User: The target is the fucose-specific lectin from Rhizopogon.

Target sequence: MSKPIFPPCAMAGQMASIVLRGQSGLLWRTYTLCSDNKIHQIAMNDPNTLQFVDNLIGGPTPMPNSPIAAVSWGVTNFQARLFYFTEDCKVQEMYYTQLLARSIPGWEVTSTIGDVVPGSVALYAQVAANGDNLEEVRVGYQSPSNPETITESYWVGVGPWKTRTYPKEMN

Starting minibinder: MTKEEEKELQAKENKEFTELAAKHLDKMSKSEAKVVLQEFHYREAQKDVKLPPEAKKVIKQLEEKVK

Predicted starting complex, target first:
């Protein structure tokens, strides 16, 4: 019998998904916390068959019921980023890249982006890209320093990541 | 995973990426070099991330290639 994807009798957390155009067709990828409280990739190349491969993506231990956000871009050199909250209440980024014809063993760990309110489920991620050229990445979350607003950390193609809160002007 | 283990893994991954970029530098098209250079900038923008010392040379070579 196959192992259940979600913990028994528990409400499943947020799922995230992306669709990439691969050489042999579309690549359908879903990310969720599974019954082991770790983030898994559920990979399908043909969703109509319901055949899939379950991969552990690794990385720092997620906060219980952590939300997940995922973005992807590229037309020749496909890339993706995954964001979630760690048990020590940080926004964790993971990245996947097919640059340089890499036979990538999996997702890579980057640094953390910022602090989150313990137990928060507020997370979004956005990408703006033109083909293979990444223009912006934006990640929104609830921070302890400004918990009544949205904190957004972002990169606009040059320089360091920046962070803002909104609606700052309304408060 | 500990903070030290995370930093060690991150450094290993960046070293591997840098070495792979150096290996492919002569074969890259201008468009591929542009994307690879952007990935170096993305990694440089990460908080508390240190690229290996040889990355400076590779980045400079990529910059020349995309001119």
């Amino acid at each position: 019998m196959s192992k259940p994807i979600f913990p028994p009798c528990a409400m499943a957390g947020q799922m995230a998904s992306i669709v990439l155009r691969g050489q042999s067709g579309l690549l359908w990828r879903t990310y969720t916390l599974c019954s082991d409280n770790k983030i898994h990739q559920i990979a399908m190349n043909d969703p109509n068959t319901l055949q899939f491969v379950d991969n552990l993506i690794g990385g720092p231990t997620p906060m219980p019921n952590s939300p997940i956000a995922a973005v992807s871009w590229g037309v020749t050199n496909f890339q993706a980023r995954l964001f979630y909250f760690t048990e020590d209440c940080k926004v964790q980024e993971m990245y996947y890249t097919q640059l340089l014809a890499r036979s990538i063993p999996g997702w890579e760990v980057t640094s953390t982006i910022g602090d989150v309110v313990p137990g928060s489920v507020a997370l979004y991620a956005q990408v703006a890209a033109n083909g293979d050229n990444l223009e912006e990445v934006r990640v929104g979350y609830q921070s302890p320093s400004n918990p009544e607003t949205i904190t957004e950390s972002y990169w606009v193609g040059v320089g360091p990541w920046k962070t803002r809160t909104y609606p700052k002007e309304m408060n | 995973m500990t903070k030290e283990e995370e930093k060690e893994l991150q450094a290993k991954e960046n070293k591997e990426f840098t070495e792979l970029a150096a290996k492919h530098l002569d074969k890259m098209s201008k468009s591929e070099a542009k994307v690879v250079l952007q990935e170096f900038h993305y990694r440089e923008a990460q908080k508390d991330v240190k690229l290996p010392p040889e990355a400076k040379k590779v980045i400079k070579q990529l910059e020349e290639k995309v001119k």

Every structure and outcome here is a computer prediction, with no laboratory measurement behind it.

The first trial is p.His24Glu, in the binder's first helix, where histidine rests against target Leu100. What happens?

Model: Predicted binding is about the same, so the starting design remains the running best. Glutamate keeps the Leu100 contact and forms a salt bridge with target Arg102. That pairing may earn little because charged groups give up favorable contact with water to meet.

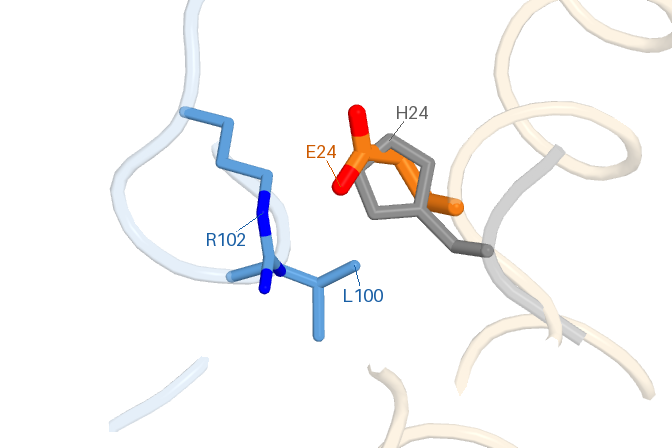
The binder's p.His24Glu change beside target Leu100 and Arg102, with the old side chain gray, the new one orange and target residues blue. Only one of the repeated predictions is pictured each time, with dashes for its possible hydrogen bonds; the text follows the consensus of the predictions, so the two can differ.

User: In the second helix, binder Tyr42 hydrogen-bonds to target Arg81 and Glu93 and nestles against Leu134, Trp155 and Trp161. What about p.Tyr42Lys?

Model: This is a far poorer predicted binder, with no reliable placement on the target. Flexible, charged lysine probably cannot replace a broad ring among those hydrophobic residues, and Arg81 may repel it.

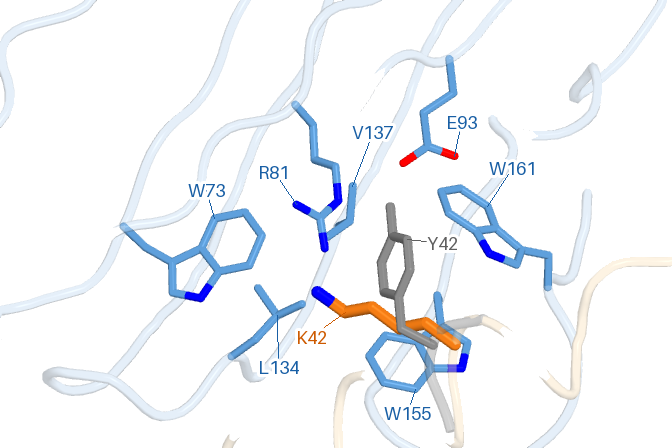
The p.Tyr42Lys variant overlaid on the earlier pose, near target Arg81, Glu93, Leu134, Trp155 and Trp161.

User: Binder Gln46, in the loop after that helix, hydrogen-bonds to target Glu93. How does p.Gln46Phe fare?

Model: It is neither a better nor a poorer predicted binder. The ring lies against target Glu93, Thr110, Ser111 and Trp161, perhaps just compensating for the lost hydrogen bond.

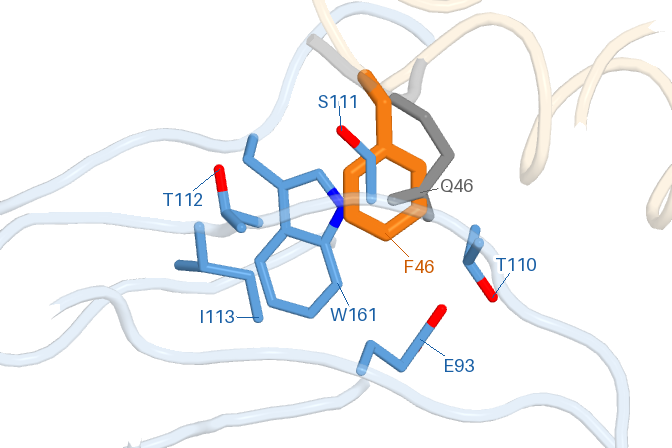
The p.Gln46Phe change among target Glu93, Thr110, Ser111 and Trp161.

User: And p.His41Phe? This second-helix histidine only grazes target Trp155.

Model: The result is a poorer predicted binder. Phenylalanine hardly reaches Trp155 either, so the contacts leave the drop unexplained.

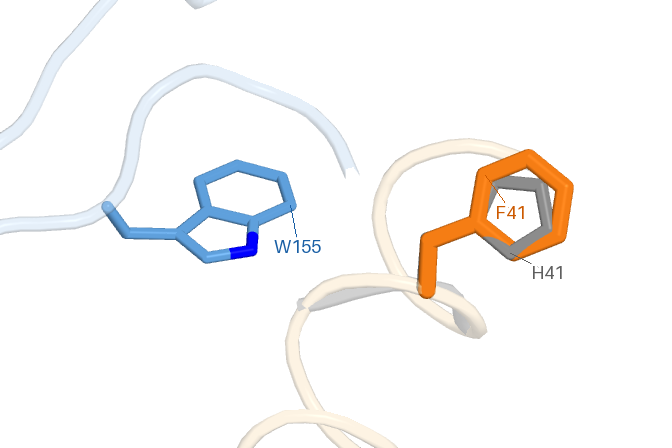
The p.His41Phe change near target Trp155.

User: Nearby, binder Arg43 packs against and hydrogen-bonds to target Tyr95, and forms a salt bridge with Glu108, though it sits near the like charge of Arg102. What does p.Arg43Leu do?

Model: It makes a poorer predicted binder. Leucine keeps only the Tyr95 packing, and the first helix loses contacts with target Val109. Arginine's polar bonds seem worth more than relief from Arg102.

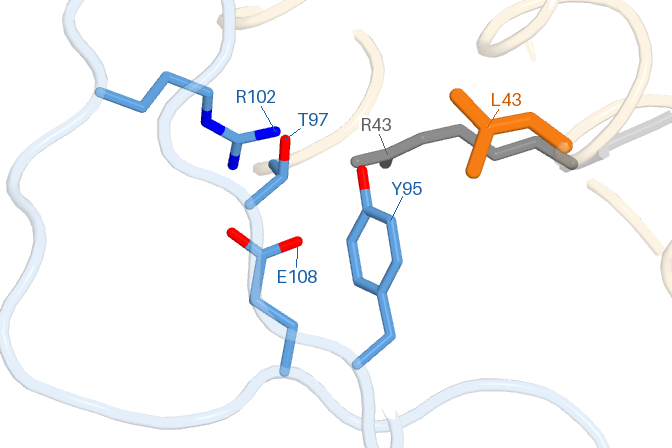
The p.Arg43Leu change with target Tyr95, Arg102 and Glu108.

User: Binder Leu20, in the first helix, leans on target Leu100 and Arg102. What comes of p.Leu20Met?

Model: Predicted binding holds steady. Methionine touches only Leu100, suggesting that the Arg102 contact is dispensable.

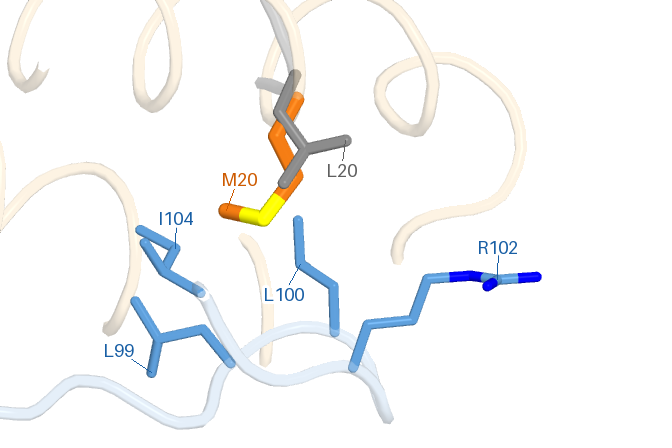
The p.Leu20Met change beside target Leu100 and Arg102.

User: What if that same leucine becomes larger, with p.Leu20Trp?

Model: Again the predicted binder is comparable. Tryptophan spreads over target Leu99, Leu100 and Ile104 and hydrogen-bonds to Ser103, while binder Phe17 and His24 lose contacts with that loop. The gains and losses may cancel.

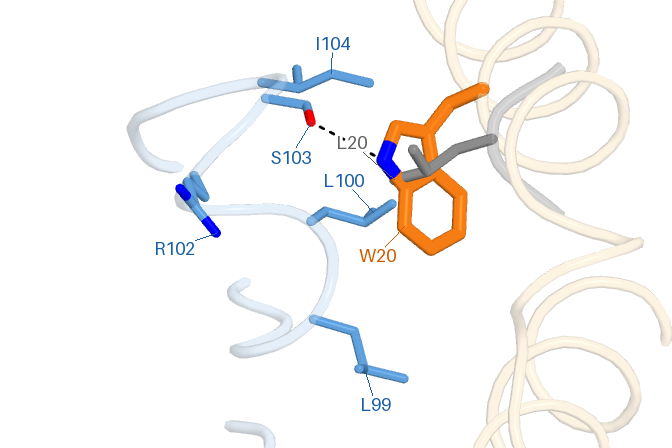
The p.Leu20Trp change along target Leu99, Leu100, Ser103 and Ile104.

User: How about p.Tyr42Leu, replacing the ring that bonds to target Arg81 and Glu93 beside the tryptophans?

Model: A far poorer predicted binder results, without a dependable pose. Hydrophobic character alone appears insufficient, as leucine lacks tyrosine's reach, flat face and hydroxyl.

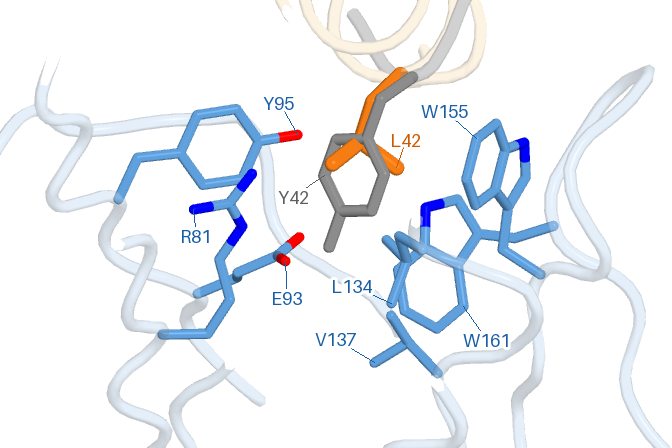
The p.Tyr42Leu change amid target Arg81, Glu93, Trp155 and Trp161.

User: Binder Ala45, at the end of the second helix, sits against target Trp155. What follows from p.Ala45Tyr?

Model: It is a far poorer predicted binder. Tyrosine contacts target Gly159 and Pro160 instead, and binder Tyr42 loses its hydrogen bond to Arg81. The ring probably cannot fit where the methyl group did and disturbs its neighbors.

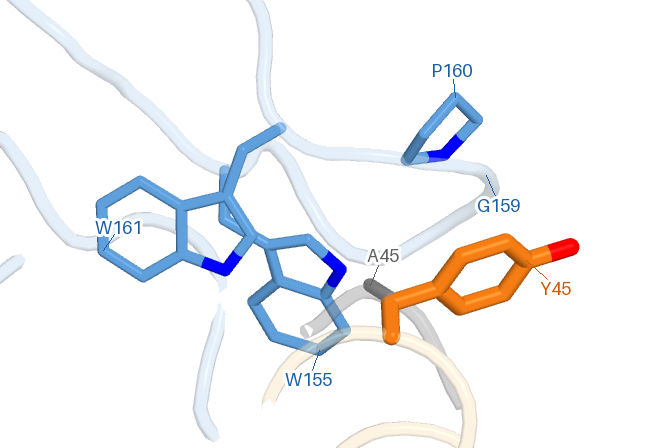
The p.Ala45Tyr change near target Trp155, Gly159 and Pro160.

User: In the first helix, binder Glu13 hydrogen-bonds to the backbone of target Val109 and presses against the similarly charged Glu108. What about p.Glu13Leu?

Model: That gives a poorer predicted binder. Leucine still touches Glu108 and removes the charge conflict, but its side chain cannot bond to Val109. Losing that hydrogen bond likely outweighs the relief.

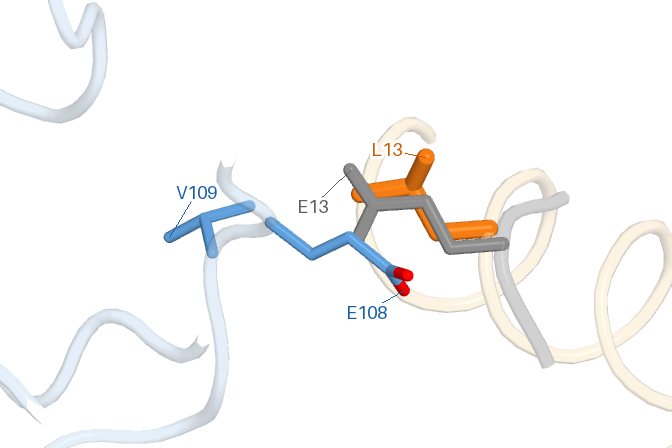
The p.Glu13Leu change beside target Glu108 and Val109.

User: One turn along, binder Phe17 covers target Leu99 and Leu100. How does p.Phe17Pro turn out?

Model: The variant is a far poorer predicted binder. Proline merely brushes target Tyr95, Leu100 and Glu108, and other first-helix contacts disappear. Besides removing a hydrophobic ring, it probably distorts the helix, since proline has no backbone NH to donate a hydrogen bond.

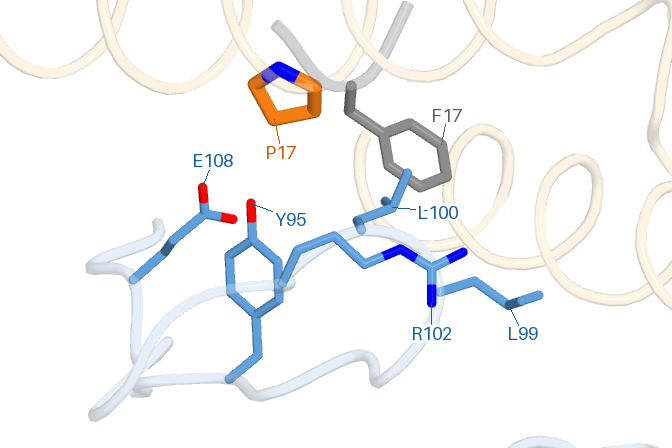
The p.Phe17Pro change near target Tyr95, Leu99, Leu100 and Glu108.

User: Binder Glu39, in the second helix, forms a salt bridge with target Arg81 and touches Leu99. What is the effect of p.Glu39Gln?

Model: Predicted binding is essentially unchanged. Glutamine hydrogen-bonds to target Gln79 and Arg81, so a neutral polar partner seems to serve as well as a charged one.

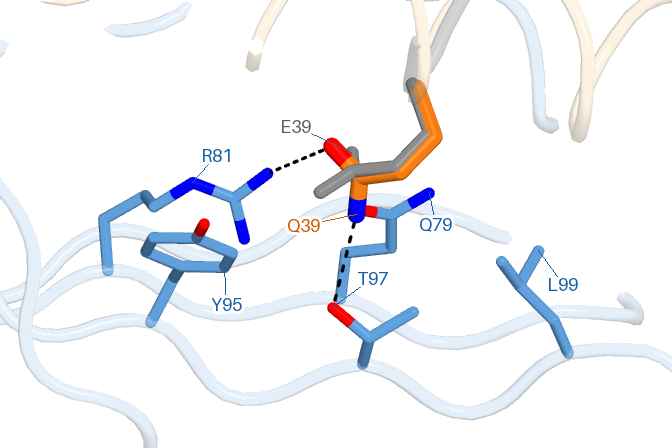
The p.Glu39Gln change with target Gln79, Arg81 and Leu99.

User: And p.Tyr42Phe, which keeps the ring against target Trp155 and Trp161 but removes the hydroxyl that bonds to Arg81 and Glu93?

Model: It too is a far poorer predicted binder, and no trustworthy pose emerges. Since only the hydroxyl differs, its hydrogen bonds probably help fix the binder in place.

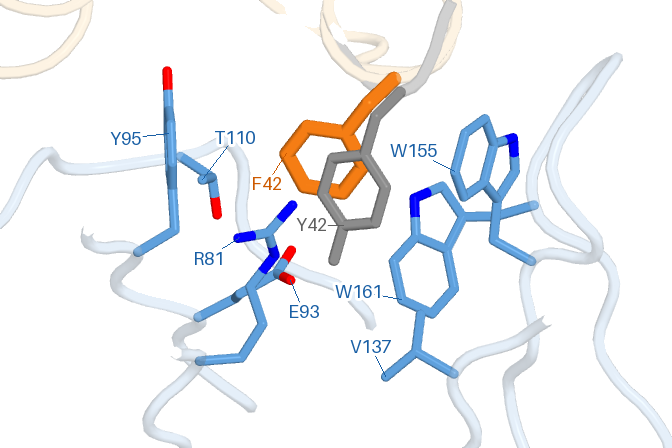
The p.Tyr42Phe change among target Arg81, Glu93, Trp155 and Trp161.

User: What about p.Glu13Gln, at the glutamate that lies against target Glu108 and bonds to the Val109 backbone?

Model: This is a better predicted binder and becomes the running best. Glutamine preserves both contacts, although binder Gln46 loses its bond to target Glu93. The likely advantage is that the amide removes the repulsion while keeping the hydrogen bond that leucine could not make.

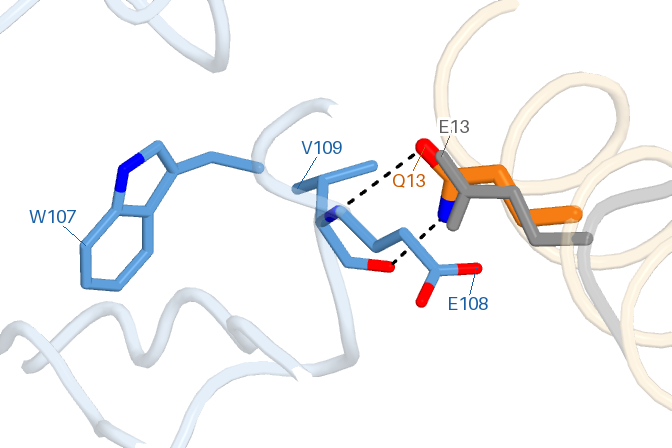
The p.Glu13Gln change beside target Glu108 and Val109.

User: With Gln13 carried forward, binder Tyr42 hydrogen-bonds to target Glu93 and touches Arg81, Tyr95, Leu134 and both tryptophans. What does p.Tyr42Phe do now?

Model: It is a poorer predicted binder than the running best, though this time it has a pose. The ring contacts target Arg81, Glu93, Tyr95, Thr110 and Trp155, but loses the hydrogen bond and leaves Leu134 and Trp161. The hydroxyl appears to matter in both backgrounds.

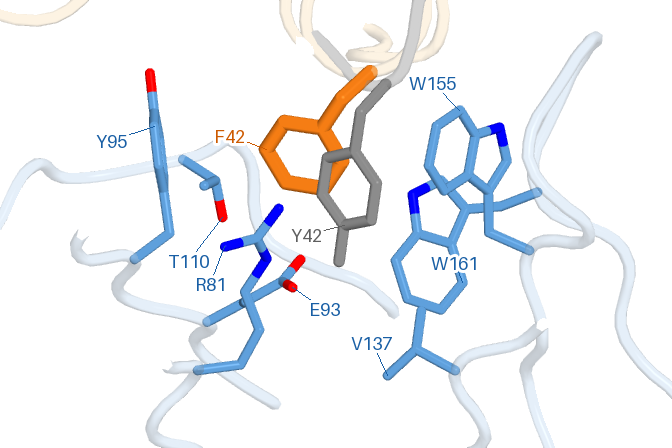
The p.Tyr42Phe change near target Arg81, Glu93, Tyr95, Thr110 and Trp155.

User: Binder Glu39 still pairs with target Arg81. How does the shorter p.Glu39Asp compare?

Model: It comes out level as a predicted binder. Aspartate keeps the salt bridge and touches target Leu99, so some variation in length seems acceptable.

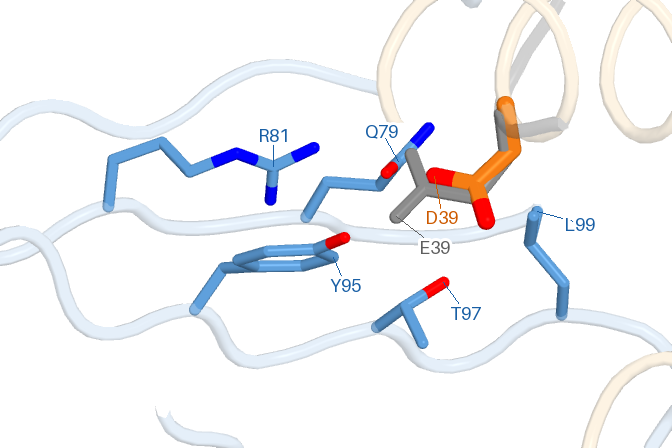
The p.Glu39Asp change with target Arg81 and Leu99.

User: Binder Leu9, in the first helix, rests on target Val109. What happens with p.Leu9Phe?

Model: The design becomes a poorer predicted binder. Phenylalanine meets the same valine and finds no new partner. It may fit less well, but the contacts offer no clear reason.

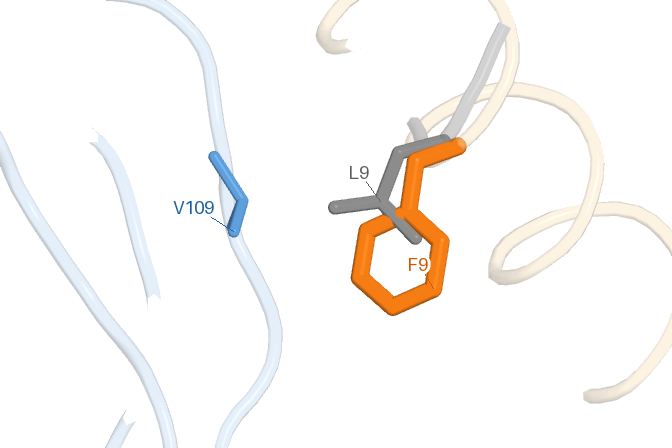
The p.Leu9Phe change against target Val109.

User: In the running best, binder Gln46 touches target Trp161. What about p.Gln46Met?

Model: Methionine yields a poorer predicted binder, despite keeping Trp161 and reaching target Ser111. Phenylalanine was tolerated here in the starting design, so lost polarity alone is an unconvincing explanation, and the cause remains unclear.

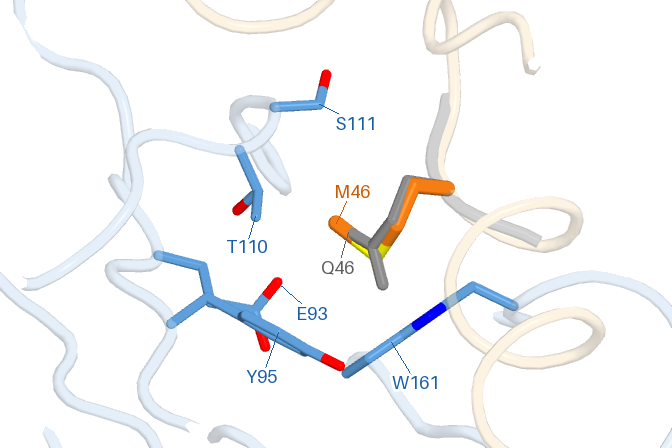
The p.Gln46Met change near target Ser111 and Trp161.

User: Binder Glu6, early in the first helix, lies against target Pro60. How does p.Glu6Arg fare?

Model: It produces a better predicted binder, the new running best. Arginine packs against target Val109, while binder Met1 settles on Gly59 and Pro60 and binder Gln10 hydrogen-bonds to Ser111. Arginine forms no salt bridge with the target, so the gain may come from better seating of this end of the helix.

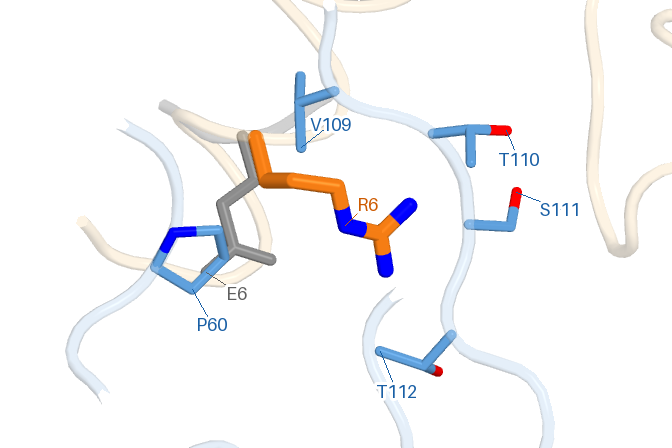
The p.Glu6Arg change near target Pro60, Val109 and Ser111.

User: Which design is best overall?

Model: The one combining p.Glu13Gln and p.Glu6Arg. It is a far better predicted binder than the start, with a confidently modelled interface.

Its sequence is: MTKEERKELQAKQNKEFTELAAKHLDKMSKSEAKVVLQEFHYREAQKDVKLPPEAKKVIKQLEEKVK

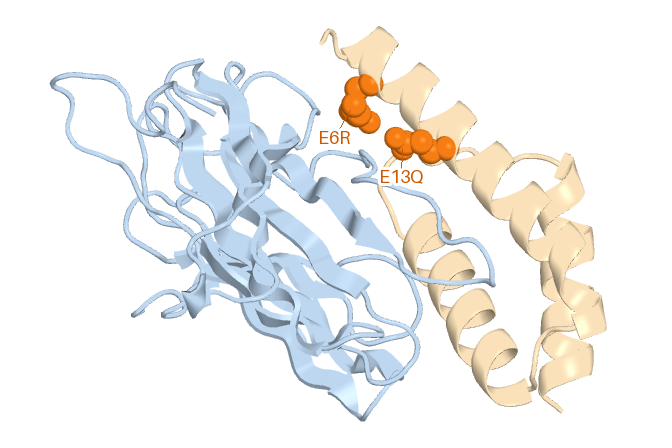
The final complex, with the target pale blue, the binder pale orange and the side chains that differ from the start as orange spheres.

User: What does this target want from a binder?

Model: Above all, the predictions favor tyrosine at binder position 42, with its ring against target Leu134, Trp155 and Trp161 and its hydroxyl toward Arg81 and Glu93. Around it, they favor small Ala45 against target Trp155, Arg43 pairing with target Glu108, and a polar residue at 39 facing target Arg81, whether glutamate, aspartate or glutamine.

On the binder's first helix, they favor Phe17 over the target's Leu99 and Leu100, a neutral hydrogen-bonding glutamine at 13 beside target Glu108, and Leu9 and Arg6 against target Val109. Binder positions 20 and 24 tolerate the alternatives tried, without predicted gain.

In the binder, the predictions argue against replacing Tyr42, putting a bulky ring at 45 or proline at 17, and trading the polar bonds at 13 or 43 for leucine. They also disfavor phenylalanine at 9 or 41 and methionine at 46, for less evident reasons.